# An antibody Fv against a Streptomyces CdiI immunity protein domain-containing protein

The target sequence: MAENVQADPRFRNFFRAYLDLERGYENTGHLRRTLWSFRESYVALIRSGFEQIMSDGDFGIAEYERLTDIEFPDRETLHAYLRDMYDYLFGDAPEQPMPPG

The starting heavy chain (HC) and light chain (LC), each numbered sequentially: VH: EVQLQESGPSLVKPSQTLSLTCSVTGDSITDVFRSWIRKFPGNKLEYMGYIYNPESIKYHPSLKSRISITRDTSKNQYYLQLNSVTTEDTATYYCARGYGSYWGQGTSVTVSS VL: DIVLTQSPATLSVTPGDSVSLSCRASQSVFFTLHWYQQKSHESPRLLIKYIDRLMSGIPSRFSGSGSGTDFTLSINSVETEDFGMYFCQQTSKNQITFGGGTKLEIK

Here is the predicted structure of the unmutated complex.
Amino acid sequence: MAENVQADPRFRNFFRAYLDLERGYENTGHLRRTLWSFRESYVALIRSGFEQIMSDGDFGIAEYERLTDIEFPDRETLHAYLRDMYDYLFGDAPEQPMPPG
Amino acid sequence: EVQLQESGPSLVKPSQTLSLTCSVTGDSITDVFRSWIRKFPGNKLEYMGYIYNPESIKYHPSLKSRISITRDTSKNQYYLQLNSVTTEDTATYYCARGYGSYWGQGTSVTVSS
Amino acid sequence: DIVLTQSPATLSVTPGDSVSLSCRASQSVFFTLHWYQQKSHESPRLLIKYIDRLMSGIPSRFSGSGSGTDFTLSINSVETEDFGMYFCQQTSKNQITFGGGTKLEIK
């Protein structure tokens, strides 16, 4: 069984489909509702993947840029954004965070 | 300003159903998880469950057979039903936004003959 | 089941002291560890979410730290309004549990 959820193609495709250069700056306001319209197993996969990448020292700005074509200035800024995104998707933050610039 | 207010009976007999209402003002109940949490005598907190929408409801495993959380979006209210109560269900019951970003004032419920 | 163990059970201090409250998880909860304050006759209030994110309106003398299984709430120079109960909560993998609490009381 794959314990490394961040390598799972479905998790990686979440970034390509919803958080990439075309979508990440447009902020439609619907992403949380869209995510929770999927099967519970998919929602759990995305949640687990976010938990892993923010606890893993290896996930950084180069990997994020490969997935999304979005450049972050440093790892600290990226992880702050990802933690805000987690709170939006799985917590109770009211608005989707925006990438820099 | 966001406000949550619990209402319901303060005394329930064993084997009956405890029914509580959370009335929410200043916020829509459809935008975030809506939770029930209780505090037992002795300061122990238990997360009972949440509703996000009718297809996304989660319950504490120990309560799963007898708990129901529902909502009425037209009234901006959500509800707790706890069946077959015992004296061990005596607690202060809170409704909460999300996992606990806002809490109601709490309502004390005693289960006693 | 993920158990959160808070220590000490009671901490008696004088206003102006700096204190640390411990929360230990029985297994990793990643970063999804949160802290609540409950004063006498009040509802709980969220102080800190995700280890170290101070909620709006909470004084900067409160801070959080830790990772994985070991977490700390720190209060730098305790004020009289800080006395009460403190609870940790974890929300890892949507399995929500609370610690047993620490009572912060005046000496």

All structures and binding outcomes here are computer predictions, not measurements.

## The heavy-chain loops

We began with HC Val32 to Met, HC Tyr50 to Asn and HC Ser56 to Asp, a variant that ranked worse than the start. HC Met32, in CDR-H1, still rested against the target's Asp92, and the CDR-H2 replacements made little contact. However, HC Arg97 lost its salt bridge to Asp92, which may have mattered. (Residues without HC or LC are the target's.)

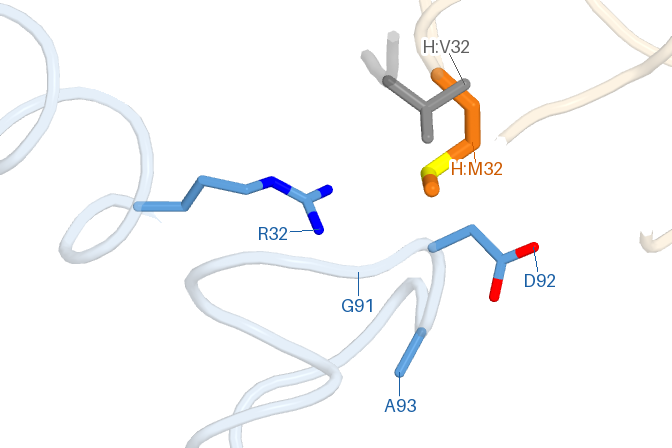
HC Val32 to Met near Arg32, Gly91, Asp92 and Ala93, with the old side chain gray, the new one orange and the target blue. The close-ups each come from a single predicted structure, whose polar contacts are dashed; the text follows the consensus of the predictions, so the two can differ.

Next came HC Arg97 to Lys and HC Tyr99 to Ile, both in CDR-H3. The pair was predicted to boost binding and became the running best. HC Lys97 largely let go of Asp92, while HC residue 99 exchanged a hydrogen bond to Arg47 for a backbone bond to Asp92. HC Phe33 reached Phe90 and HC Lys58 paired with Glu40, suggesting a better overall seating.

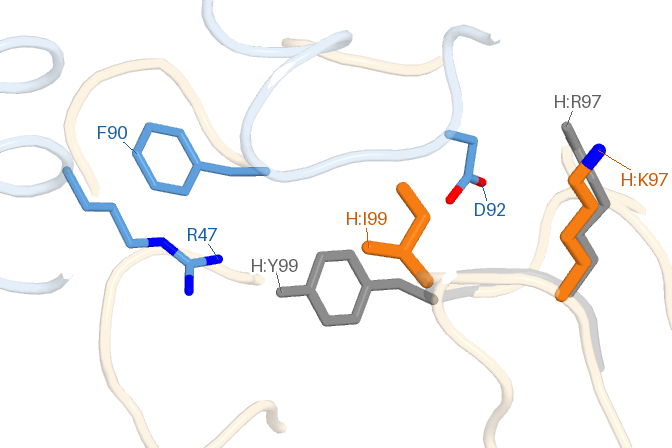
HC Tyr99 to Ile and HC Arg97 to Lys, with Arg47, Phe90 and Asp92.

## CDR-L1, CDR-L2 and the heavy chain alongside

The variant combining HC Asp31 to Gln, HC Ser101 to Asn and LC Phe31 to Tyr ranked worse, and the pose shifted. Neutral HC Gln31 lost the salt bridge to Arg33, and HC Asn101 lost a backbone bond to Asp92. LC Phe31 had lain against Glu51, Met54, Arg83 and Tyr86, whereas tyrosine kept only Arg83. Any of these losses could have contributed.

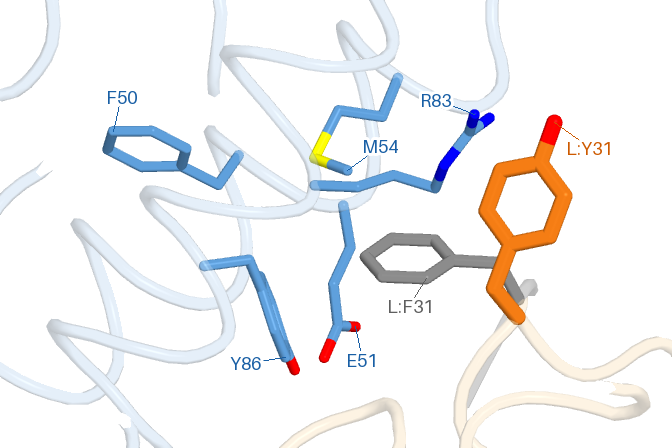
LC Phe31 to Tyr among Phe50, Glu51, Met54, Arg83 and Tyr86.

HC Lys97 to Ala with LC Phe31 to Trp was predicted to diminish binding. HC residue 97 only grazed Asp92 either way. The larger LC ring lost Glu51, and LC Ser92 lost its hydrogen bond to that glutamate, so perhaps this site suited phenylalanine's size better.

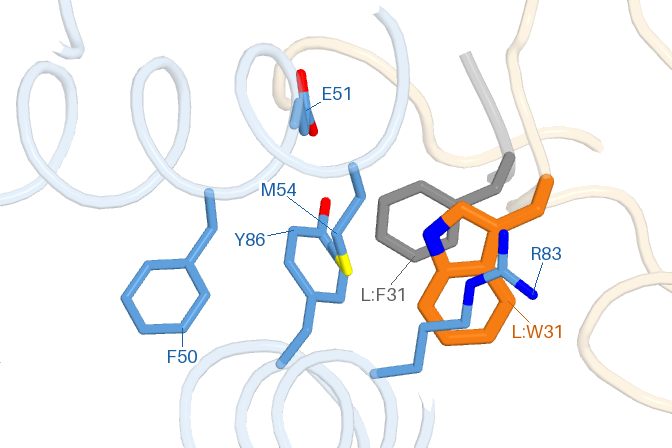
LC Phe31 to Trp beside Glu51, Met54, Arg83 and Tyr86.

What about HC Gly100 to Tyr, LC Tyr50 to Asn and LC Arg53 to Gln? They were predicted to be tolerated, without gain. HC Tyr100 added hydrogen bonds to Asp87 and Asp92. In CDR-L2, LC Asn50 still bonded to Asp87 but lacked the ring's contact with Tyr86, and LC Gln53 gave up the salt bridge to Asp84. Gains and losses may have cancelled.

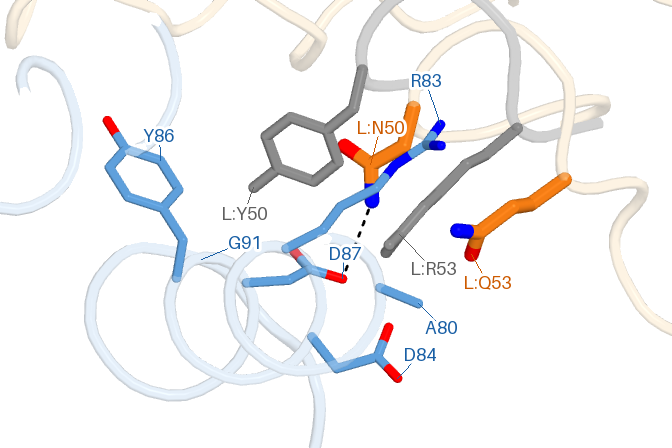
LC Tyr50 to Asn and LC Arg53 to Gln, with Arg83, Asp84, Tyr86 and Asp87.

## The target's Asp92 loop and Trp36

HC Val32 to Leu, HC Lys97 to Arg and HC Gly98 to Ile were together predicted to be advantageous, giving a new running best. HC Leu32 reached Pro94, where valine had held nothing steadily. The restored HC Arg97 bonded to the Asp92 backbone, while HC Ile98 covered Gly91 and bonded to Asp92 through its own backbone. Longer nonpolar side chains plausibly fitted this loop more closely.

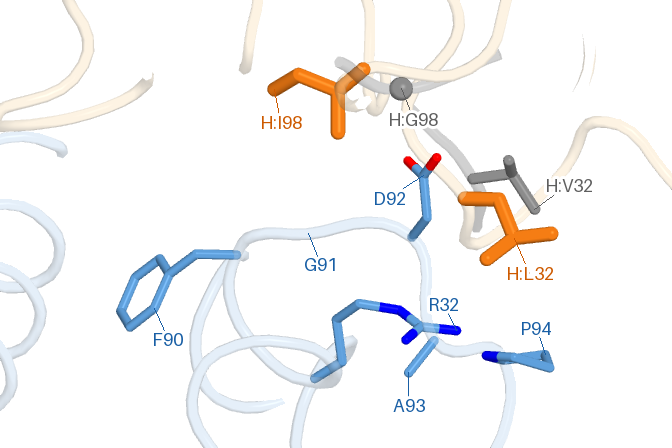
HC Gly98 to Ile and HC Val32 to Leu, with Gly91, Asp92 and Pro94.

With HC Tyr52 to Leu and HC Ile98 to Gly, the ranking hardly moved. Leucine kept the CDR-H2 contact with Trp36 but lost Arg32, and glycine surrendered the hold on Gly91 and Asp92. Evidently those contacts were dispensable here.

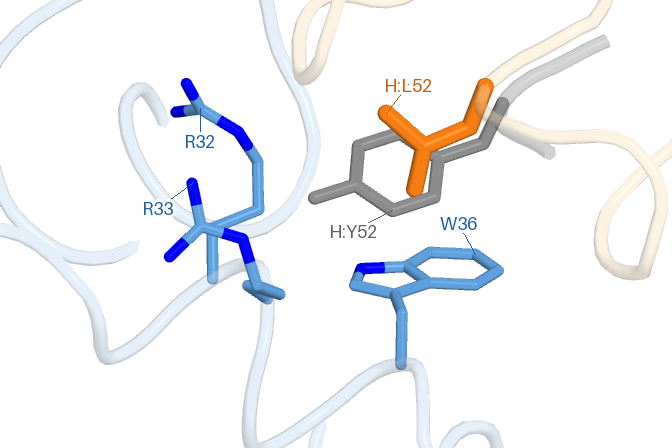
HC Tyr52 to Leu beside Arg32, Arg33 and Trp36.

HC Glu55 to Arg, HC Ile98 to Gly and HC Ile99 to Ser also ranked level with the running best. The charge reversal fell at a position with no lasting target contact. Both isoleucines' packing disappeared, but HC Ser99 kept the backbone bond to Asp92, hinting that the main chain mattered more than the side chain.

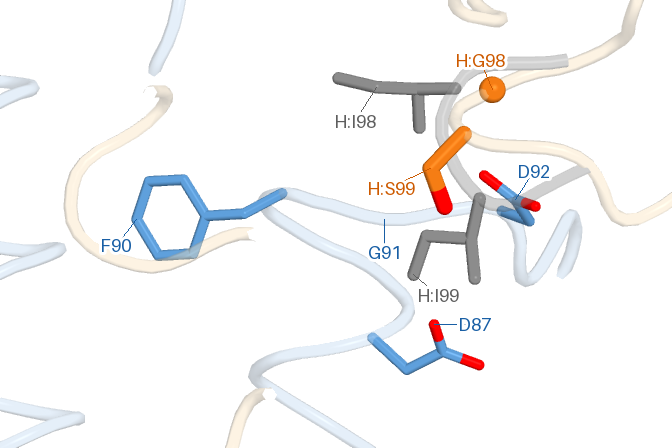
HC Ile99 to Ser and HC Ile98 to Gly, with Phe90, Gly91 and Asp92.

## The target's helices around Glu51 and Arg83

LC Phe30 to Arg, LC Phe31 to Tyr and LC Tyr50 to Asn were predicted to be severely damaging. The original rings had covered Glu51, Gln52, Met54, Ser55, Arg83, Tyr86 and Asp87. The variant could not be placed reliably, so we had no new contacts to read. Making this whole aromatic surface more polar may have been too much.

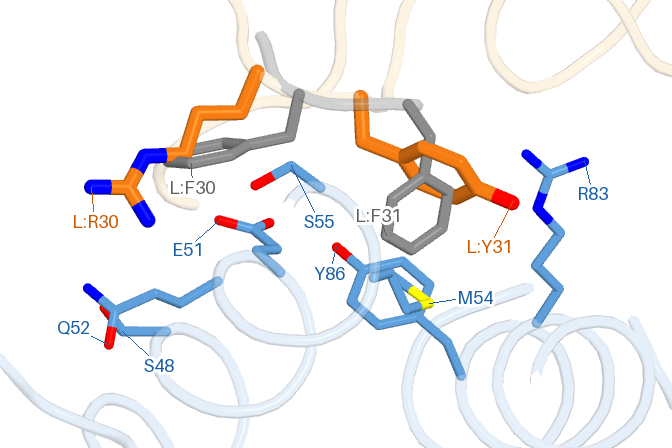
LC Phe31 to Tyr and LC Phe30 to Arg, with Glu51, Gln52, Met54, Ser55 and Tyr86.

Predicted binding was essentially unchanged by LC Arg53 to Thr with LC Asn94 to Gln. Threonine lost the bonds to Ala80 and Asp84, but LC Asp52 gained a salt bridge to Arg83 and LC Tyr50 a backbone bond to it. Removing a positive neighbour may have freed Arg83 for these partners. LC residue 94, in CDR-L3, stayed unengaged.

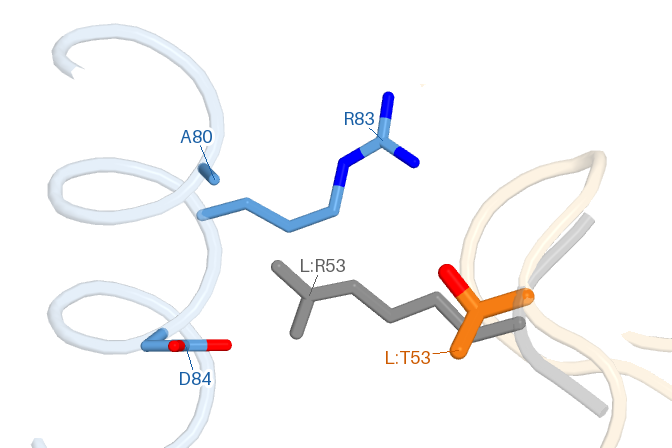
LC Arg53 to Thr near Ala80, Arg83 and Asp84.

## Both chains, from CDR-H1 to CDR-L3

We then saw HC Tyr52 to His, LC Phe30 to Tyr and LC Asn94 to Leu, which ranked worse. HC His52 kept Trp36 but lost Arg32, LC Tyr30 retained phenylalanine's partners, and LC Leu94 only brushed Arg47. Further away, HC residues 98 to 100 lost their backbone bonds to Asp92. That could explain the decline, though the local contacts did not show why it happened.

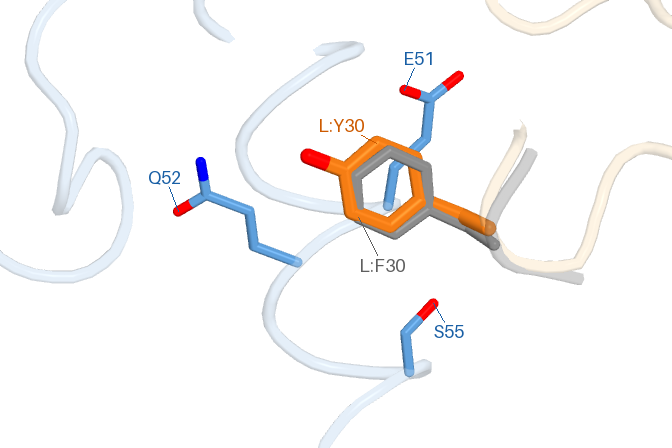
LC Phe30 to Tyr against Glu51, Gln52 and Ser55.

HC Leu32 to Val, HC Ile98 to Gly and LC Asp52 to Asn were predicted to diminish binding. Valine no longer reached Pro94, glycine again released the Asp92 loop, and asparagine removed a negative charge near Arg83. Since HC Gly98 had appeared in tolerated variants, suspicion fell on the other replacements, or on the combination.

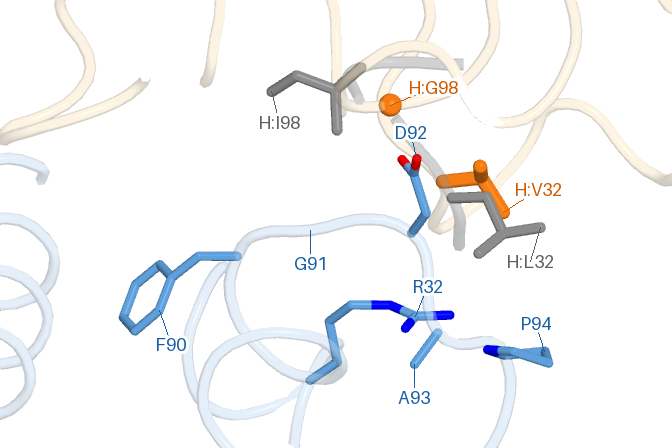
HC Ile98 to Gly and HC Leu32 to Val, with Gly91, Asp92 and Pro94.

The variant with LC Thr32 to Val, LC Arg53 to Thr and LC Thr91 to Ser ranked better and became the running best. Valine, shaped like threonine but nonpolar, kept Tyr86 and added contact with Glu51. LC Ser91 preserved the backbone bond to Arg47, and LC Asp52 again paired with Arg83. LC Thr53 had brought no gain in its earlier pairing, suggesting that one or both of its companions helped.

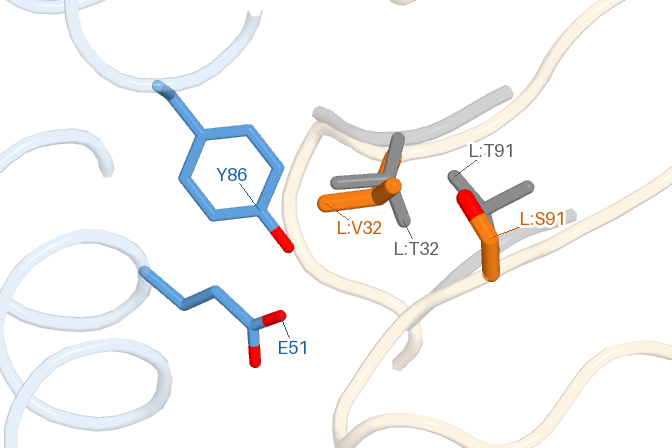
LC Thr32 to Val and LC Thr91 to Ser, with Glu51 and Tyr86.

For HC Ser56 to Glu, LC Lys49 to Met and LC Ser91 to Gly, the prediction was a large loss of binding. HC Glu56 still touched Trp36 but no longer bonded to its backbone. Uncharged LC Met49, in the framework, lost the salt bridge to Asp87, and flexible LC Gly91 lost the bond to Arg47. Each removed a polar anchor, so blame could not be apportioned.

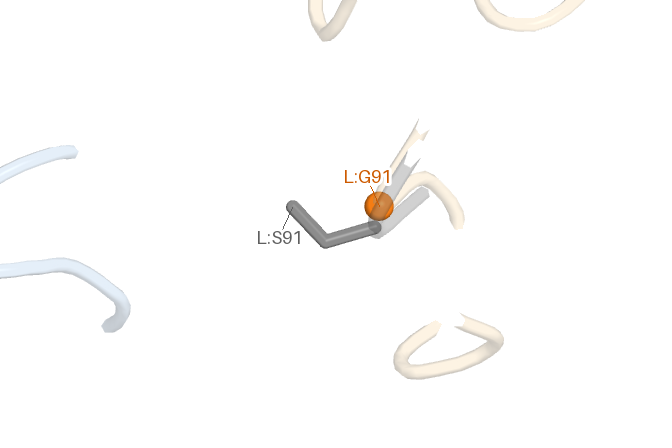
LC Ser91 to Gly, with no target residue close enough to be drawn.

HC Tyr50 to Leu, HC Tyr52 to His and LC Ser92 to Leu ranked far worse. HC Leu50 lost tyrosine's slight contact with Trp36 and Arg47. HC His52 again kept only Trp36, giving up Arg32 and Arg33, while LC Leu92 met Glu51 without a hydroxyl to bond to it. HC Phe33 also lost Arg32 and Leu89, suggesting a wider loosening.

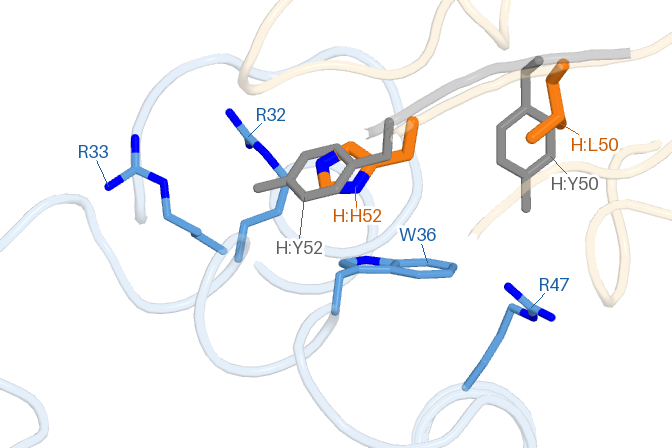
HC Tyr52 to His and HC Tyr50 to Leu, with Arg32, Arg33, Trp36 and Arg47.

## The whole interface

The overall best carried HC Leu32, Ile98 and Ile99 with LC Val32, Thr53 and Ser91. It ranked far better than the start, with a confidently predicted interface.

Its sequence: VH: EVQLQESGPSLVKPSQTLSLTCSVTGDSITDLFRSWIRKFPGNKLEYMGYIYNPESIKYHPSLKSRISITRDTSKNQYYLQLNSVTTEDTATYYCARIIGSYWGQGTSVTVSS VL: DIVLTQSPATLSVTPGDSVSLSCRASQSVFFVLHWYQQKSHESPRLLIKYIDTLMSGIPSRFSGSGSGTDFTLSINSVETEDFGMYFCQQSSKNQITFGGGTKLEIK

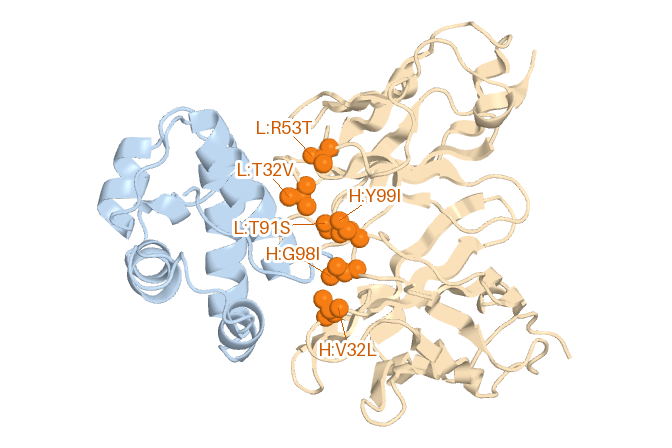
The final complex, with the target pale blue, the binder pale orange and side chains that differ from the start as orange spheres.

So what did this target want? Replacements always came in groups, so these preferences are inferences. Around the Asp92 loop, the predictions favored backbone hydrogen bonds from CDR-H3, supported by HC Ser101, with nonpolar HC Leu32 reaching Pro94. The side chains at HC 98 and 99 were more negotiable.

On the helices, they favored rings: HC Phe33 and Tyr52 at Trp36, and LC Phe30, Phe31 and Tyr50, alongside LC Val32, across Glu51, Met54 and Tyr86. Around these, they favored complementary charges, with HC Asp31 facing Arg33, LC Lys49 facing Asp87 and LC Asp52 facing Arg83. Small serines at HC 56, LC 91 and LC 92 supplied hydrogen bonds.

The predictions argued against tyrosine or tryptophan at LC 31, histidine at HC 52, making the light-chain rings more polar all at once, and stripping away several polar anchors together.